Nanobody mutations against a DUF503 domain-containing protein from Oceanospirillales

Target sequence: MTPTQHPNTSALLIVEFRLRLDGSQTTTERTQRLAPLLRHWGKLPHIAINETSAGLDTERAHCTIVILNNDAGAARKNADDILAWSERNLNAWIEDFQISTQ

Starting nanobody, numbered sequentially along the chain: QVQLVETGGGLVQAGGSLRLSCVASGGTSSILAMGWFRQAPGKERDFVAGIYWSSGRTYYQDSVKGRFTISRDNAKNTVYLQMNSLKPEDTAVYYCKAVLLPFRTPEDDYDVWGRGTLVTVSS

In silico complex, binder last:
């Protein structure tokens, strides 16, 4: 078993995830497709989240999520919860993501 | 840890059909989503269809809607791509991809690709 983080270290996770928005025709629609995600998770004190999409590709969106927690396992569980929530609640395909730790 | 094997590619006439399969093995309990991508000669790898593992919700590239159907059989750890009404433009190597949940994926390798299966559609 490979440890995911140093267990006794506060964790800062930066999660970048990329979404495909089939049928999105404007950058306004791209942003609107993400609004439920930002609204739901952006109110929590340990999570900062923003759309970081660039350019004119209306069918691809990007989100950056910063998670601060007292435990690396807890922070990765937060990321899992966000991804699972996204499966159930967004009209968007999660194409890939990256996680950076500090 | 998770490995993906695609099968079902081949040569088919325009208007014909093929069914691709992708079998996942290894730590498959961490799978969030699976999908198909394709790469035509001289082009970048492009999304075809995706399915969320738990919910079964599906997504399609516009050019394949109504012709291609993605499905999964969770008991067999398999995702399928039924390709109907094939066109020469569908000729490509088709790759299976899995996206893995970070809490259950300790090696920080959150997306996994198969080796691909060639589909050739002749006119």

All structures and binding effects here were computed, and none was measured in an experiment.

1. The first candidate combined G50→L and Y52→L in CDR2 with L101→I and Y110→N in CDR3. G50 grazed target W93, while Y52 lay against target E87, W93 and I94 and hydrogen-bonded to the A92 and I94 backbone. L101 touched target D80 and L83, and Y110 touched target R76, F97 and I99. Predicted binding was far weaker, so the starting design remained the current lead. No reliable pose emerged, though losing two tyrosines' hydrogen bonding plausibly contributed.

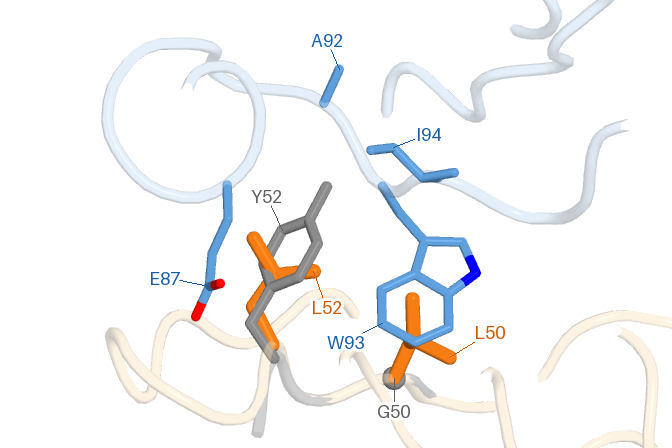
Y52→L and G50→L laid onto the earlier pose near target E87, A92, W93 and I94, with old side chains gray, new ones orange and target residues blue. These views use one predicted model apiece and draw its polar contacts as dashes; a bond that most other predictions lack is treated as absent in the text.

2. Next came S55→V in CDR2, with L101→T, F103→L and Y110→R in CDR3. S55 had hydrogen-bonded to target E87 and F103 had rested on target G73, R76, K77 and D80, with L101 and Y110 placed as above. This was another large predicted loss. V55 gave up its hydrogen bonds, T101 kept only target L83, L103 made just a backbone bond to target R76, and R110 found no stable partner. CDR3 probably covered too little of the target.

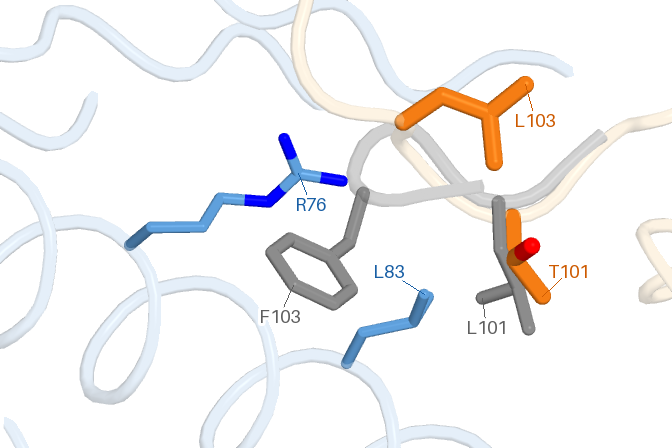
F103→L and L101→T near target R76 and L83, with the old binder laid onto the new pose.

3. Y52→N and Y110→F changed the CDR2 tyrosine bonded to the target's A92 and I94 backbone and the CDR3 tyrosine bonded to target R76. The pair was predicted to improve binding and became the current lead. N52 kept both backbone bonds, and binder M34 and I51 gained backbone bonds to target W93, while F110 had no consistent contact. A smaller polar residue may have let the binder settle closer, although neither mutation was tested alone.

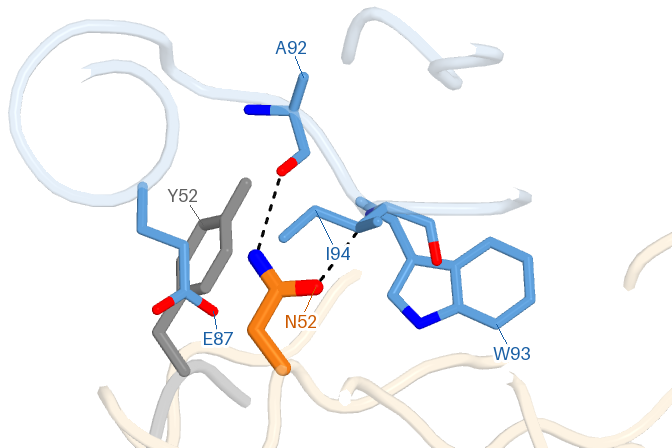
Y52→N beside target E87, A92, W93 and I94.

4. A33→L enlarged a CDR1 residue that sat against target W93 and I94. It was predicted to weaken binding greatly and was dropped. The complex could not be modelled with confidence; most likely, a gap that suited a methyl group had no room for leucine.

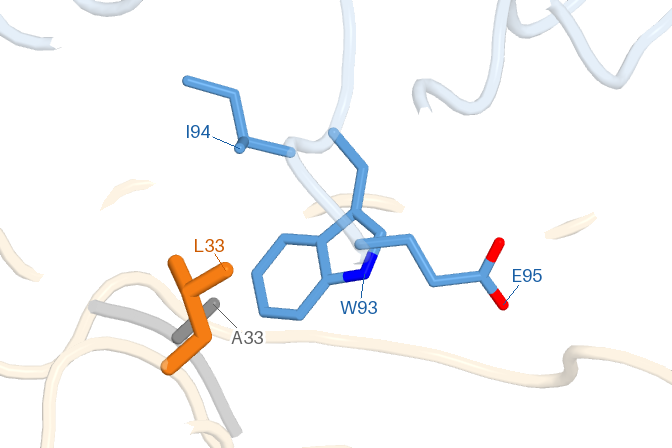
A33→L beside target W93, I94 and E95.

5. This candidate carried G35→S in CDR1, W53→D and Y59→L in CDR2, and F103→H in CDR3. G35 and W53 had brushed target W93 and E87, respectively. Y59 had covered target N91, A92 and W93, bonding to the A92 backbone, and F103 had touched target R76. The predicted effect was strongly negative, with no dependable pose. Removing the tyrosine and placing an acid near target E87 were both plausible causes.

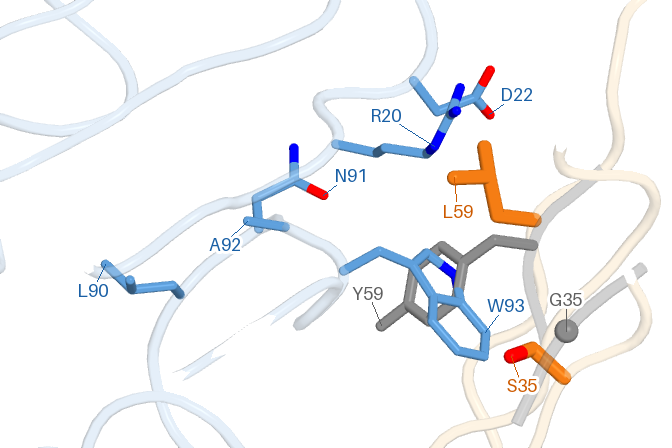
Y59→L and G35→S near target R20, D22, N91, A92 and W93.

6. D111→Q altered a CDR3 aspartate lying close to the target's negatively charged D96. Predicted binding was stronger, making this the current lead. Q111 rested against target D96 and hydrogen-bonded to the target's F97 backbone, while binder K97 gained a salt bridge to D96. The neutral amide probably relieved charge repulsion while still offering hydrogen bonds.

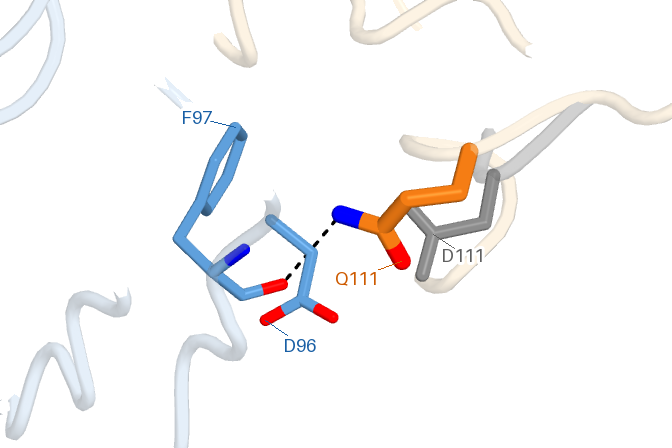
D111→Q near target D96 and F97, with the old binder laid onto the new pose.

7. I51→W in CDR2 accompanied K97→D, P102→Y and F103→A in CDR3. I51 had a backbone bond to target W93, and K97 bonded to the target's E95 backbone and paired with D96. P102 nestled against target D80, L83, F97 and I99, and F103 against target R76, K77 and D80. The result was a large predicted loss, without a trustworthy pose. Reversing the charge beside target D96 was one suspect among four substantial changes.

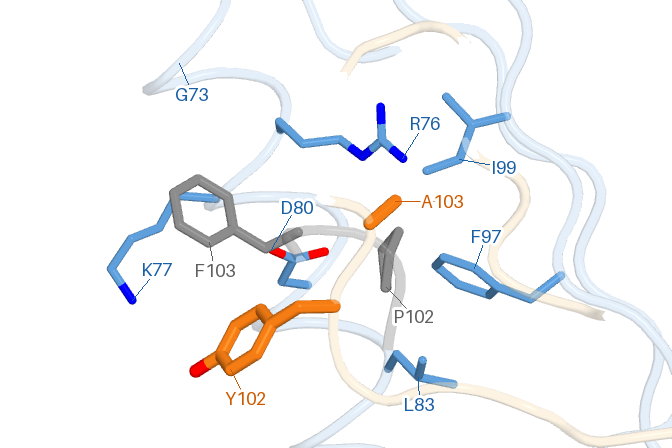
P102→Y and F103→A near target R76, K77, D80, L83, F97 and I99.

8. W53→L and S54→G in CDR2 were joined by P106→S and F110→Y in CDR3. W53 and S54 made backbone bonds to target E87, and S54 also bonded to target R88. P106 had no regular partner, while F110 by now touched target R76, F97 and I99. Predicted binding was essentially unchanged, and the current lead stayed. Both E87 bonds survived, presumably because they needed only the binder's main chain, and Y110 still reached target F97 and I99.

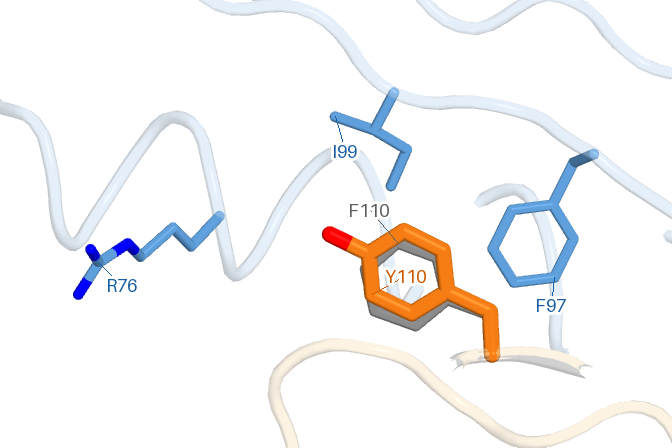
F110→Y beside target R76, F97 and I99.

9. K97→N, on its own, replaced the CDR3 lysine that engaged the target's E95 backbone and D96 side chain. It was predicted to impair binding severely, and no convincing pose was found. Asparagine is shorter and uncharged, so it probably lacked both the reach and the attraction this acidic stretch favored.

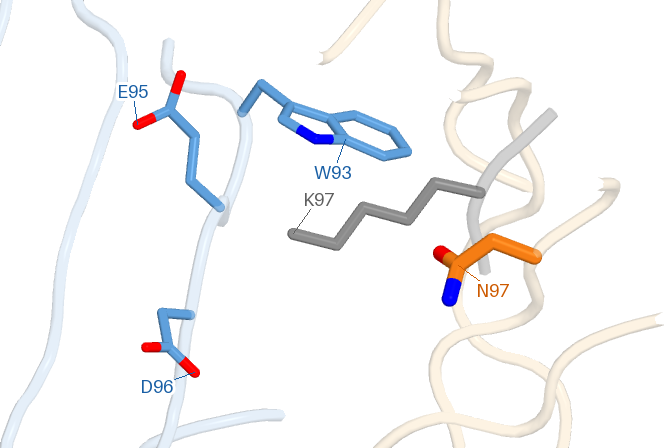
K97→N near target W93, E95 and D96.

10. R57→K changed a CDR2 arginine hydrogen-bonded to target N91, and F110→Y again changed the CDR3 ring against target R76, F97 and I99. Predicted binding was weaker. K57 only skimmed N91, and Y110 kept F97 and I99 but lost R76. Since F110→Y had been tolerated in candidate 8, the lysine seemed the likelier cause, though it was not isolated.

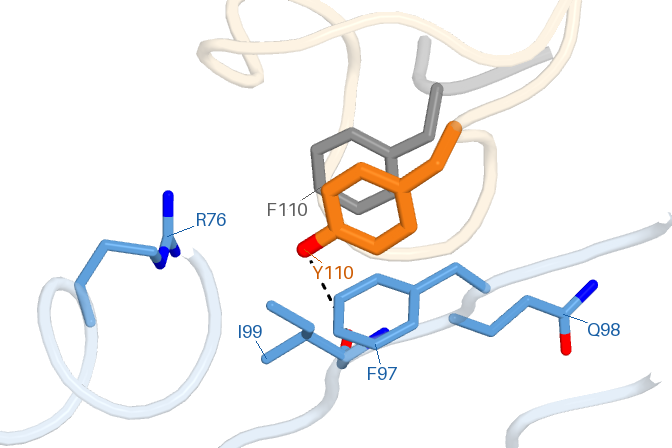
F110→Y near target R76, F97, Q98 and I99.

11. K97→R, at the CDR3 position facing target E95 and D96, was paired with the same F110→Y. The predicted effect was negative. R97 preserved both of lysine's interactions, and Y110 added contacts with target D80 and L83, but binder V99, L101 and P102 each lost one. These contacts gave no clear explanation, although CDR3 may have shifted unfavorably.

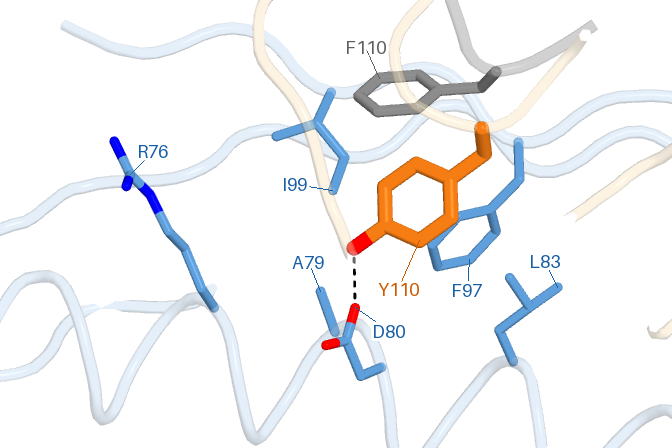
F110→Y among target R76, D80, L83, F97 and I99.

12. L32→Y in CDR1 and G50→L in CDR2 came with K97→H and F110→I in CDR3. L32 had touched target L83, E87 and I94, and G50 had lain just beside target W93; K97 and F110 held the contacts described above. Predicted binding was much weaker. The nanobody adopted a different pose, with Y32 on target A48, V66 and L68 and I110 on target I14 and T64. Added bulk and the missing lysine may have spoiled the original fit.

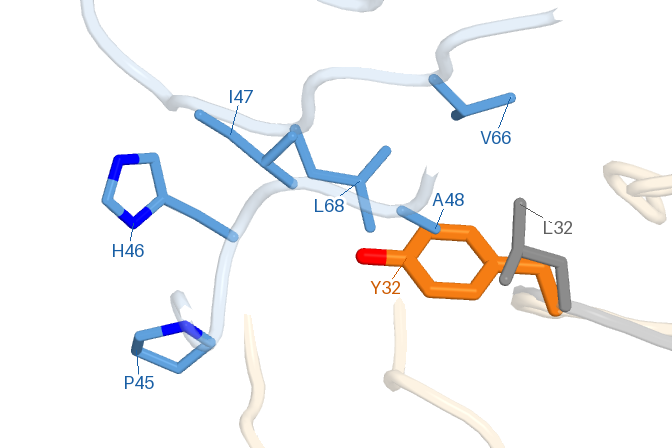
L32→Y near target A48, V66 and L68, with the old binder laid onto the new pose.

13. P102→S and F103→Y changed adjacent CDR3 residues, the proline against target D80, L83, F97 and I99 and the phenylalanine against target R76, K77 and D80. There was no appreciable predicted change, so neither was carried forward here. S102 kept only a faint contact with target I99, whereas Y103 touched target R76, A79 and I99 and hydrogen-bonded to D80 and the R76 backbone. The tyrosine may have compensated for the proline.

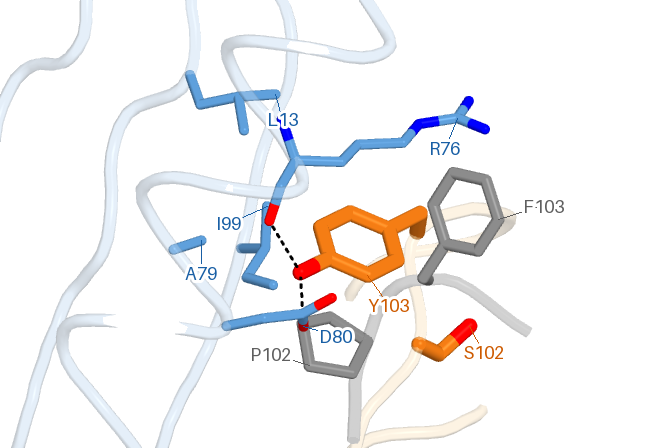
F103→Y and P102→S near target R76, A79, D80 and I99, with the old binder laid onto the new pose.

14. R57→N shortened the CDR2 residue that bonded to target N91. This single mutation gave a large predicted loss. N57 made no lasting contact, binder K97 lost its salt bridge, and binder L101 left target D80 and A84. Together with candidate 10, this suggested that the position benefited from arginine's length and multiple hydrogen-bond donors.

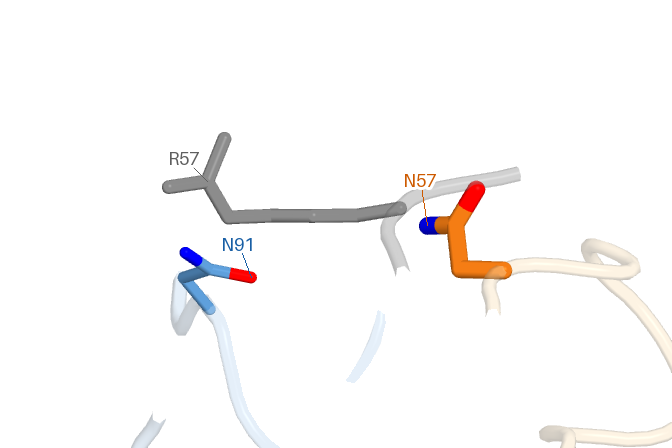
R57→N near target N91.

15. V99→L, F103→Y, T105→S and P106→S all fell in CDR3. V99 had touched target D96 and F97, F103 had touched target R76, K77 and D80, T105 had a backbone bond to R76, and P106 had no stable contact. The set was predicted to strengthen binding and became the current lead. L99 additionally reached target I94, Y103 kept the same three neighbors, S105 kept its bond, and S106 grazed R76. Leucine may have filled the space better, but the credit could not be divided.

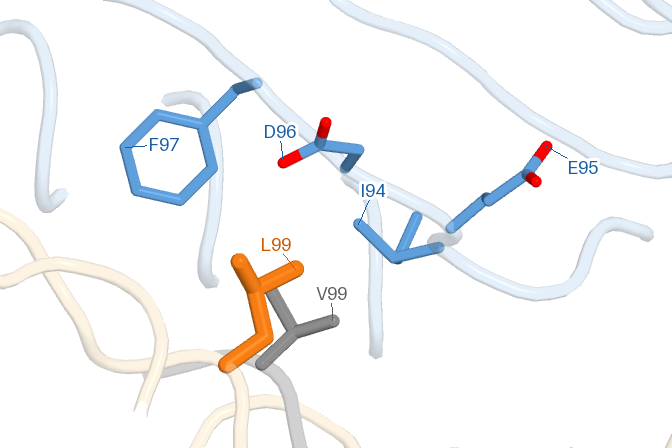
V99→L beside target I94, E95, D96 and F97.

16. S54→G and S55→N in CDR2 were combined with L99→I and S106→D in CDR3. Both CDR2 serines had hydrogen-bonded to target E87, L99 had spanned target I94, D96 and F97, and S106 had lightly touched target R76. Predicted binding fell sharply. G54 and N55 engaged E87 less, the binder's I99 touched only target E95, and D106 had no firm partner. A thinner E87 network and isoleucine's different branching probably hurt, though S54→G had been tolerated in candidate 8.

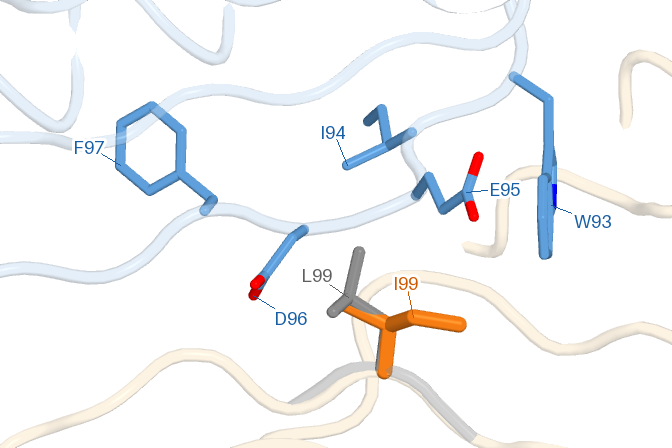
L99→I near target I94, E95, D96 and F97, with the old binder laid onto the new pose.

The best design was candidate 15, which carried Y52→N, V99→L, F103→Y, T105→S, P106→S, Y110→F and D111→Q. Its interface was modelled confidently, and its predicted binding was far stronger than the starting nanobody's.

Final sequence: QVQLVETGGGLVQAGGSLRLSCVASGGTSSILAMGWFRQAPGKERDFVAGINWSSGRTYYQDSVKGRFTISRDNAKNTVYLQMNSLKPEDTAVYYCKALLLPYRSSEDDFQVWGRGTLVTVSS

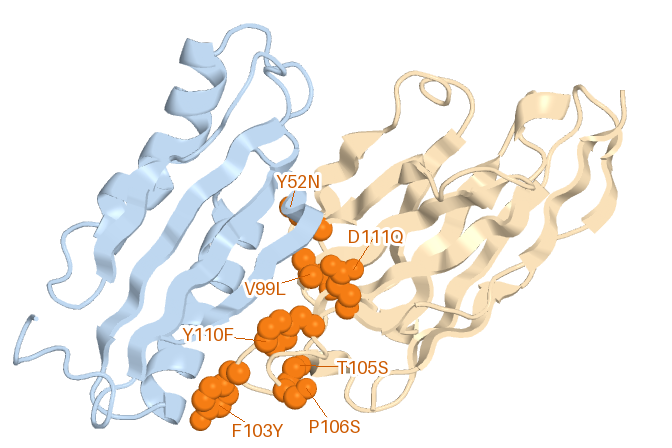
The final complex, with the target pale blue, the binder pale orange and side chains that differ from the start as orange spheres.

Against this target, the predictions favored polar contacts along the strand from W93 to F97 and the residues just before it. On the binder, that meant a compact hydrogen-bonding N52, serines near target E87, a long R57 reaching target N91, and an aromatic Y59 over target W93. Facing target E95 and D96, they favored lysine at binder position 97 and a neutral amide at 111.

They also favored nonpolar cover, from binder L32, L99, L101, P102 and F110, over the patch around target L83, I94, F97 and I99, with an aromatic ring at binder position 103 against target R76, K77 and D80. Single mutations gave the clearest things to avoid: bulk at binder position 33, a short neutral residue at 57 or 97, and an acid at 111. Leucine at binder position 50 also looked unfavorable, but it appeared only alongside other mutations.